# Designing a minibinder against a Bdellovibrionales COQ10 START domain protein

An arginine stands out from a strand of the target, its positive charge set beside a stretch of greasy side chains. It marks our site on a coenzyme Q-binding COQ10 START domain-containing protein from a Bdellovibrionales bacterium.

Target sequence: MAHINCSLVVPGPIKEVFDFLCDPRRVPHLLEGRIDVEVVNAEPELQKGAEFTYLMTRVGISQQVRYRVEDLTRGTVMTYRQTEGVFRKWVHTQKFSTHGKNETLVTDVVDYELPFGLVGHVLDDLVFRKDLRQILENRLKRAAFHFQGLYQGEEMEPQEAATSS

Starting binder: MTKEERKAKQIWLADQILESVDRAFRRALDELIENNPDITDEEIAEIERINEERKAKLFEKMLKLINAQ

Here is the predicted structure of the unmutated complex.
């Protein structure tokens, strides 16, 4: 089992940051350039037990991945897990806390397991985990950039949140 | 999920693992070239060949395990 933990301060109010990052319909944009994601379906209300399905495509090859919300406290935490997909286990927890005025600390925690046949050499497994961490970090940077654009010229400088991949 | 669907998902993920390995290799090679400006095209090609062989062996190992399930 592998564990990823990364954080970023997003320059926006906690309710808006939560709604932005926890919305499955935002994921295609947030992962653009790394993983091509299409929303197949998502229940309109984000709540415990809500399900959403993506079609993930790379080099013209696609796989459906299905998730369910296991825990949700609006503005504080959302946890979802894979119910069908490419991992043996995928659990992603997003934690939100206020960070000074009009800023939100967002923490991504991912616990995952590779299928038995894909557990490889320790170094290759660590390289893959680093790549996943970078994808998650880029997701947070894109959210930060979005909110800097909304509040440009008031309290925050938008250039500091520019994403890197 | 059928056995064939499971195999297809596992192969898809295996390709993602190989992409991550290749990305790490490309970064390391870029640093090597930057730090060794006298490196030749023949030396670079040999390093790339070694990486392709390593990736092929890794994929073959993963595929054998996937197909054994």

The binder has 69 residues and carries all the mutations. Its first helix lies across the site, and its second touches the target around Leu118 and Asp124. Every structure and binding outcome here comes from computation, not experiment. Each round is compared with the current lead, initially the starting binder.

## Round 1: arginine in place of Gln10, glutamine in place of Arg27, phenylalanine in place of Leu65

If this variant were made, would it lose grip on the target?

Prediction: No, its grip stays about the same. Arg10 and Phe65 inherit the contacts with target Pro115 and Gly117, respectively. Gln27 removes a positive charge near target Lys130 but finds no steady partner. The lead stands.

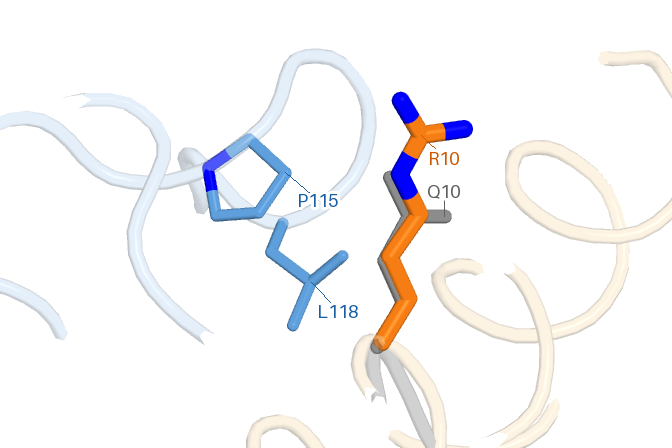
Arginine in place of Gln10 near Pro115 and Leu118, with the old side chain gray, the new one orange and target residues blue. These views use one predicted model apiece and draw its polar contacts as dashes; the description keeps to bonds found in a majority of the models.

## Round 2: histidine in place of Gln69

Does His69 raise binding?

Prediction: It doesn't; binding is essentially flat. The terminal glutamine only grazes target Phe116 and Gly117, and histidine makes no lasting contact, so little seems at stake. We keep glutamine.

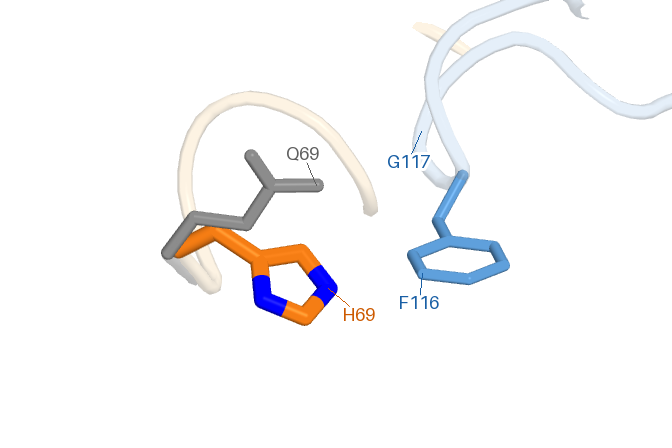
Histidine in place of Gln69, with target Phe116 and Gly117.

## Round 3: arginine in place of Gln16, alanine in place of Glu19, histidine in place of Met62

Would this variant outcompete the current lead?

Prediction: No, plausibly it would lose badly. No reliable bound arrangement emerges. In the lead, Gln16 and Glu19 meet target Arg58, and Met62 rests on target Leu118. Removing Glu19's salt bridge while adding a positive charge nearby could explain the loss, though the mutations cannot be separated.

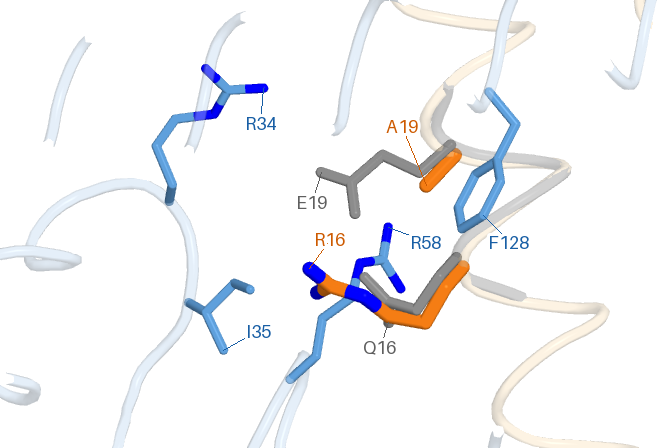
Arginine in place of Gln16 and alanine in place of Glu19, overlaid on the earlier pose near target Arg58 and Phe128.

## Round 4: isoleucine in place of Lys9

Would the Ile9 variant lose its grip?

Prediction: Yes, its grip loosens greatly, leaving no convincing pose. Lys9 lies along target Gly85 and Val86 and hydrogen-bonds to Gln63 and the backbone of Gln64. Isoleucine's side chain cannot donate those bonds, a likely cause.

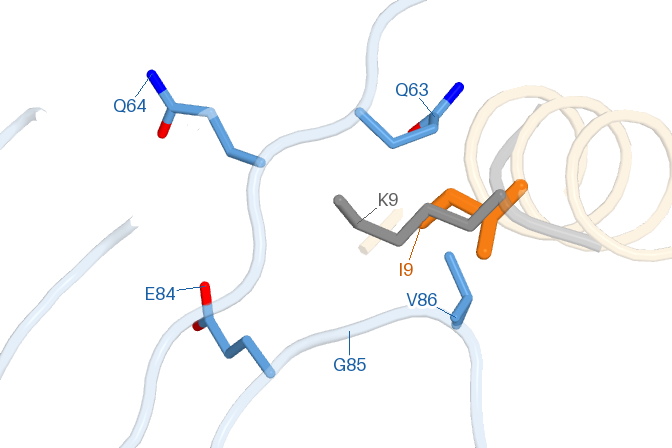
Isoleucine in place of Lys9, with target Gln63, Gln64 and Val86.

## Round 5: leucine in place of Arg27

Does Leu27 raise binding?

Prediction: It doesn't; binding hardly moves. Leucine removes the like-charge pairing with target Lys130 but touches nothing steadily, suggesting that any repulsion costs little. The starting binder still leads.

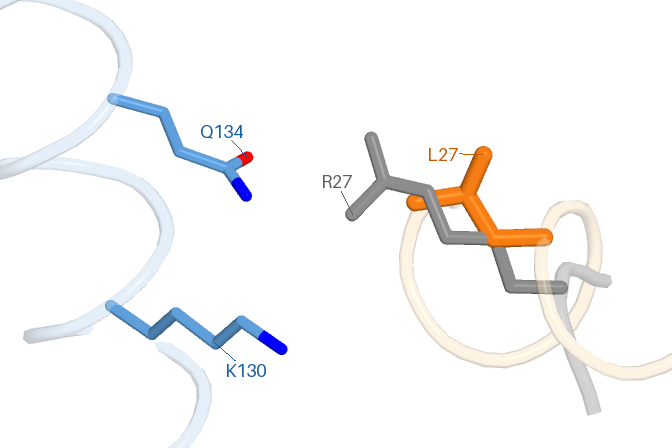
Leucine in place of Arg27, with target Lys130 and Gln134.

## Round 6: methionine in place of Gln16

Would the Met16 variant outcompete the current lead?

Prediction: Yes, plausibly by a wide margin. Methionine keeps glutamine's contact with target Arg58 and also reaches Phe128, while binder Asp15 gains a salt bridge to that arginine. A flexible, nonpolar chain probably suits the space between arginine's hydrocarbon stem and the aromatic ring. This becomes the current lead.

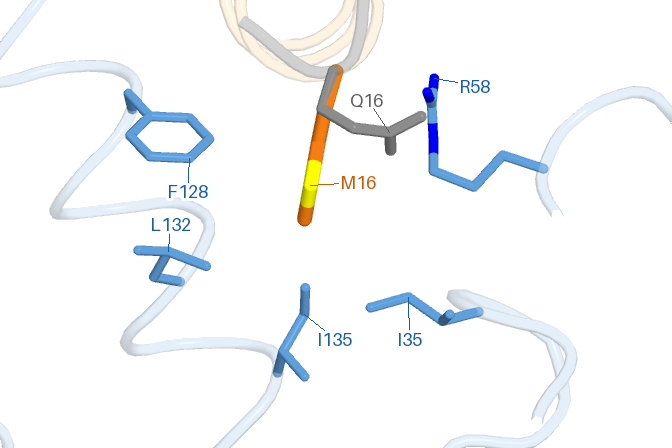
Methionine in place of Gln16, with target Ile35, Arg58 and Phe128.

## Round 7: aspartate in place of Trp12

Would the Asp12 variant lose its grip?

Prediction: Yes, severely, and its placement becomes uncertain. Trp12 covers target Met56, Arg58, Ile61, Gln63 and Val86, and hydrogen-bonds to Ile61's backbone. A short, charged side chain presumably fares poorly on this largely greasy patch.

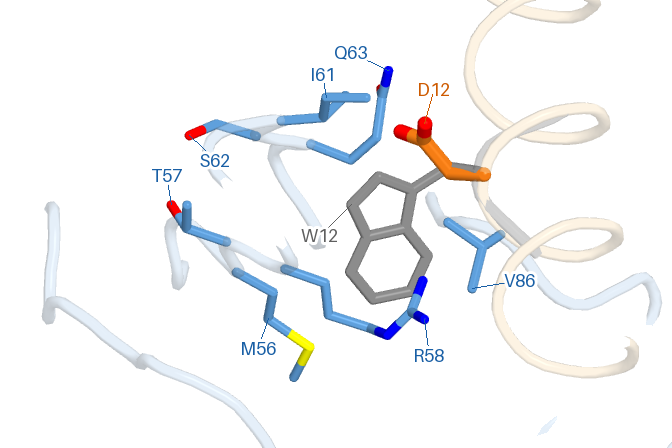
Aspartate in place of Trp12, overlaid on the earlier pose near target Met56, Ile61 and Val86.

## Round 8: glutamate in place of Lys9, glutamine in place of Met16, methionine in place of Leu58

Does this combination raise binding?

Prediction: It doesn't; it lowers it sharply, with no dependable pose. Glu9 replaces a hydrogen-bond donor with a negative charge near target Glu84, and Gln16 undoes the earlier gain. Both look more suspect than the change at binder Leu58, which only brushes target Asp124.

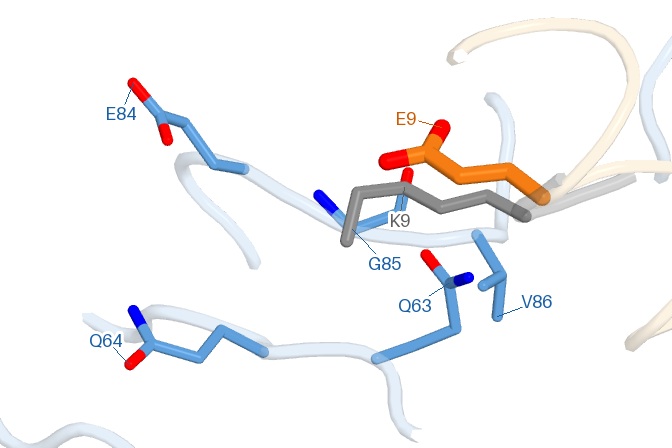
Glutamate in place of Lys9, with target Gln63, Gln64 and Glu84.

## Round 9: leucine in place of Gln10, lysine in place of Ile50, lysine in place of Leu65

Would this variant outcompete the current lead?

Prediction: Yes, plausibly it would. Leu10 retains target Pro115 and adds Leu118, a nonpolar match. Lys65 still meets target Gly117, and position 50 stays off the interface. No mutation is tested alone, so all three share the credit and enter the new lead.

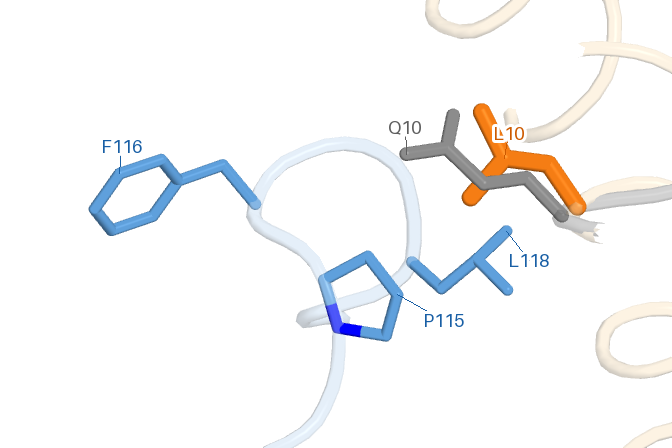
Leucine in place of Gln10, with target Pro115, Phe116 and Leu118.

## Round 10: leucine in place of Trp12, histidine in place of Asn51

Would this variant lose its grip?

Prediction: No, its grip tightens greatly. Leu12 touches the same target residues as tryptophan, without the backbone hydrogen bond. Binder Ala8 now meets target Gln63, while binder Ile17 leaves target Leu114. A smaller hydrophobe may seat the helix better, although His51, with no steady contact before or after, could contribute indirectly. Both carry forward.

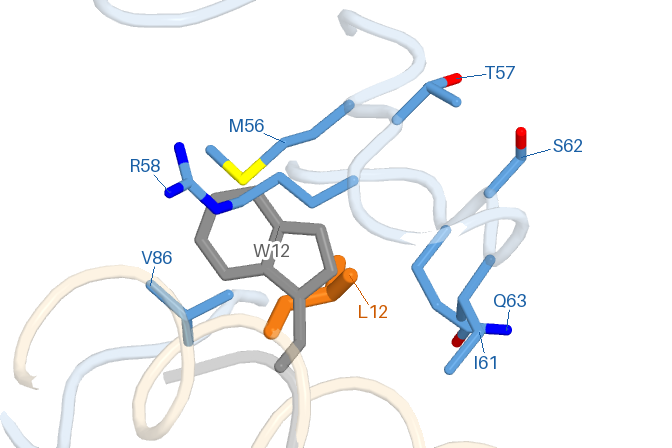
Leucine in place of Trp12, with target Met56, Arg58, Ile61 and Val86.

## Round 11: lysine in place of Leu12

Does Lys12 raise binding?

Prediction: It doesn't; binding falls steeply, and no trustworthy pose remains. Lysine would bring charge to the greasy patch leucine covers, close to target Arg58. Taken with aspartate, this suggests the patch rejects either charge.

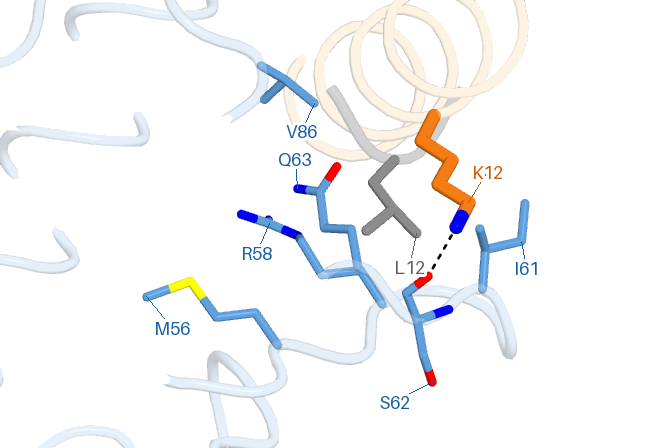
Lysine in place of Leu12, with target Met56, Arg58 and Ile61.

## Round 12: lysine in place of Glu5, alanine in place of Lys9, arginine in place of Met16

Would this variant outcompete the current lead?

Prediction: No, plausibly it would fall far behind. Ala9 still touches target Gln63 but forfeits lysine's hydrogen bonds and the salt bridge it has acquired with Glu84. Arg16 loses target Phe128 and confronts Arg58 with like charge. Removing Glu5's negative charge near target Glu84 apparently cannot compensate.

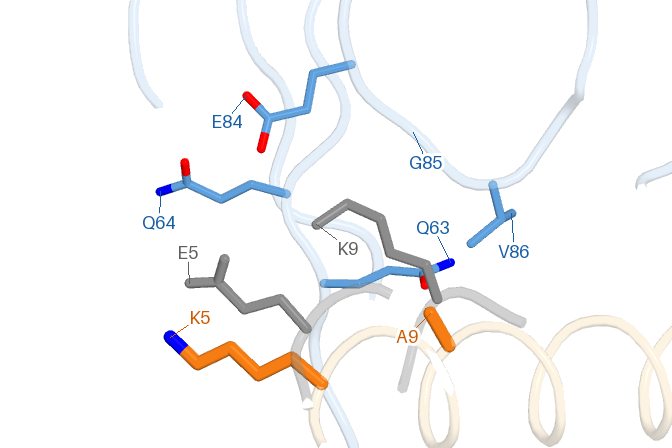
Alanine in place of Lys9 and lysine in place of Glu5, with target Gln63 and Glu84.

## Round 13: leucine in place of Ile11

Would the Leu11 variant lose its grip?

Prediction: No, its grip is about unchanged. Both isomers lean on target Ile61, so branching seems unimportant here. The lead keeps isoleucine.

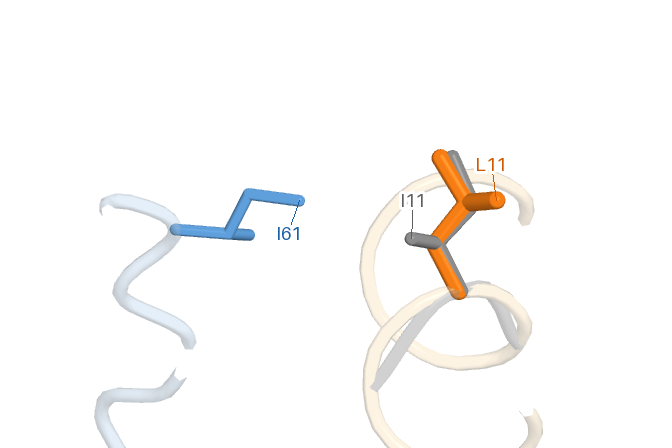
Leucine in place of Ile11, with target Ile61.

## Round 14: histidine in place of Ser20

Does His20 raise binding?

Prediction: It doesn't; it lowers it a great deal. Histidine preserves serine's contact with target Phe128 and hydrogen bond to Asp131. However, binder Leu13 and Met16 both lose that phenylalanine, suggesting that the bulkier ring disturbs its neighbors' packing.

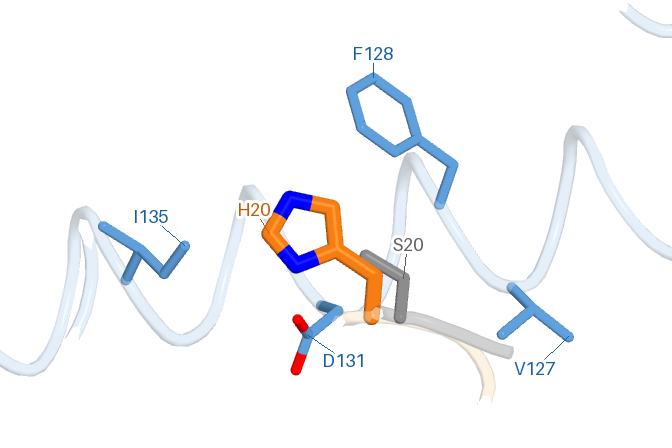
Histidine in place of Ser20, with target Phe128 and Asp131.

## Round 15: phenylalanine in place of Met1, phenylalanine in place of Leu13

Would this variant outcompete the current lead?

Prediction: No, plausibly it would lose heavily. Phe13 keeps leucine's target partners, Val86, Leu114, Pro115, Leu118 and Phe128, and adds Phe87. Yet Phe1 loses target Glu84, and binder Lys9 loses its hydrogen bond to target Gln63. The larger ring at 13 may displace the helix's beginning.

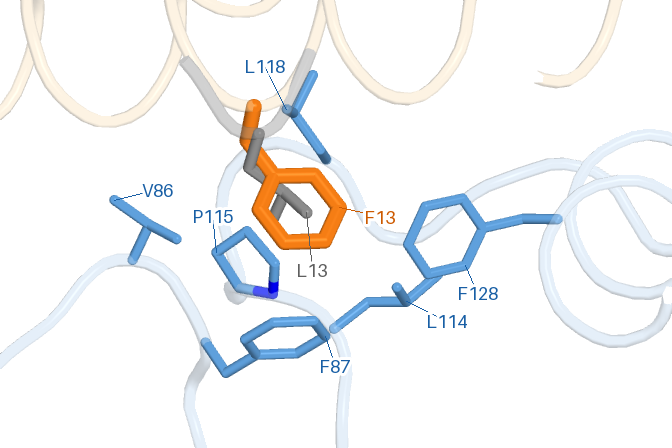
Phenylalanine in place of Leu13, with target Val86, Phe87 and Phe128.

## Round 16: glutamate in place of Met16, glutamate in place of Ile17, phenylalanine in place of Met62

Would this variant lose its grip?

Prediction: Yes, drastically, and it binds in a different pose. Glu16 has no steady partner, Glu17 pairs with target Arg34 and Arg142, and Phe62 leaves target Leu118 for Arg142 and Phe145. Charging two residues that covered target Phe128 probably spoils the original fit.

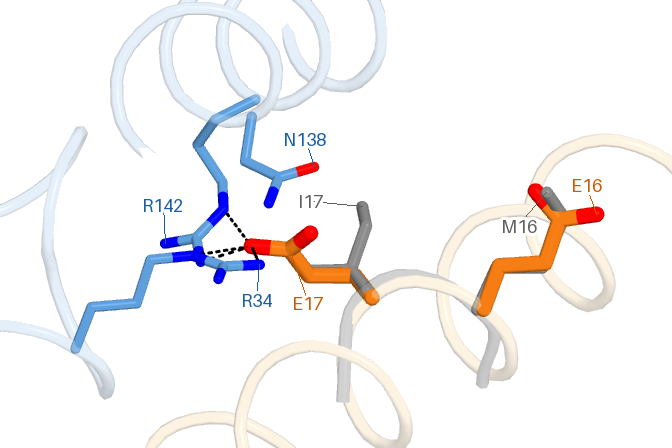
Glutamate in place of Met16 and Ile17, with the old binder overlaid on the new pose near target Arg34 and Arg142.

## Round 17: leucine in place of Ile17, lysine in place of Arg23

Does this pair raise binding?

Prediction: It doesn't; it lowers it. Leu17 keeps target Phe128 but trades Val119 for Leu118. Lys23 remains beside target Arg34 while losing arginine's salt bridge to Asp131. Binder Lys65 also loses a backbone hydrogen bond with target Gly117. Either mutation could be responsible.

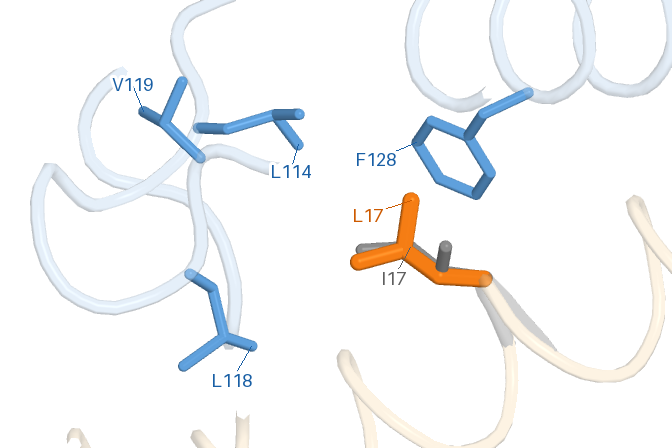
Leucine in place of Ile17, with target Leu118, Val119 and Phe128.

## Round 18: phenylalanine in place of Leu13, isoleucine in place of Arg27

Would this variant outcompete the current lead?

Prediction: No, plausibly it would trail far behind. Phe13 again adds target Phe87, while binder Met1 and Ala8 lose their contacts. Ile27 merely skims target Gln134, to which the lead's arginine now hydrogen-bonds.

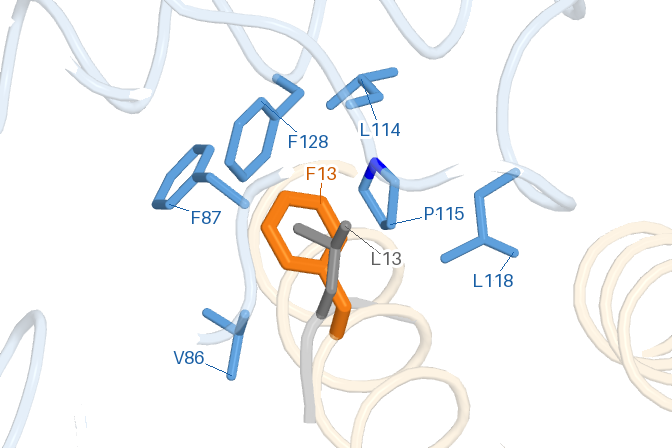
Phenylalanine in place of Leu13, with target Phe87, Leu114 and Pro115.

## Round 19: phenylalanine in place of Leu13, threonine in place of Arg27

Would this variant lose its grip?

Prediction: Yes, by a large amount. Thr27 loses target Gln134, and Phe13 reaches target Phe87 as binder Met1 and Ala8 again disengage. Phe13 is never tested alone, but three large losses, and earlier tolerance at position 27, point to crowding at 13.

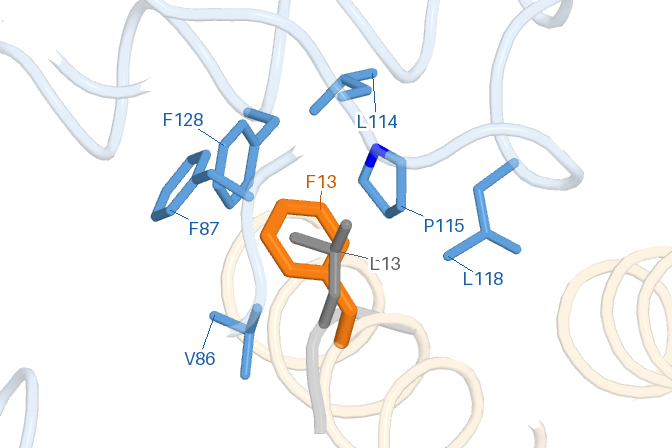
Phenylalanine in place of Leu13, with target Phe87, Leu118 and Phe128.

## The resulting design

The best design comes from round 10 and carries Leu10, Leu12, Met16, Lys50, His51 and Lys65. Its interface is confidently modelled, and its predicted binding is far better than the starting binder's.

Final sequence: MTKEERKAKLILLADMILESVDRAFRRALDELIENNPDITDEEIAEIERKHEERKAKLFEKMLKKINAQ

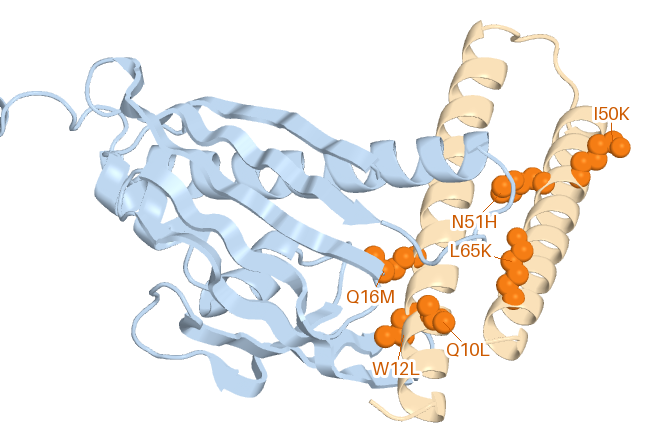
The final complex, with the target pale blue, the binder pale orange and side chains that differ from the start as orange spheres.

## What does this target want?

The predictions favor medium-sized, nonpolar side chains along the binder's first helix: Leu12 on the target's Met56, Ile61 and Val86 patch, and Leu13, Met16 and Ile17 around target Phe128. Leu10 beside target Pro115 fits that pattern, though its own contribution is uncertain.

Around this core, they favor binder Lys9 for target Gln63, Gln64 and Glu84, and a small Ser20 for target Asp131. The modelled interface also pairs binder Asp15 and Glu19 with target Arg58, and binder Arg23 with target Asp131. Binder positions 11, 27 and 69 appear more forgiving.

They argue against replacing Lys9, placing charge at 12, 16 or 17, and adding bulk at 13 or 20, even when a larger side chain touches more of the target.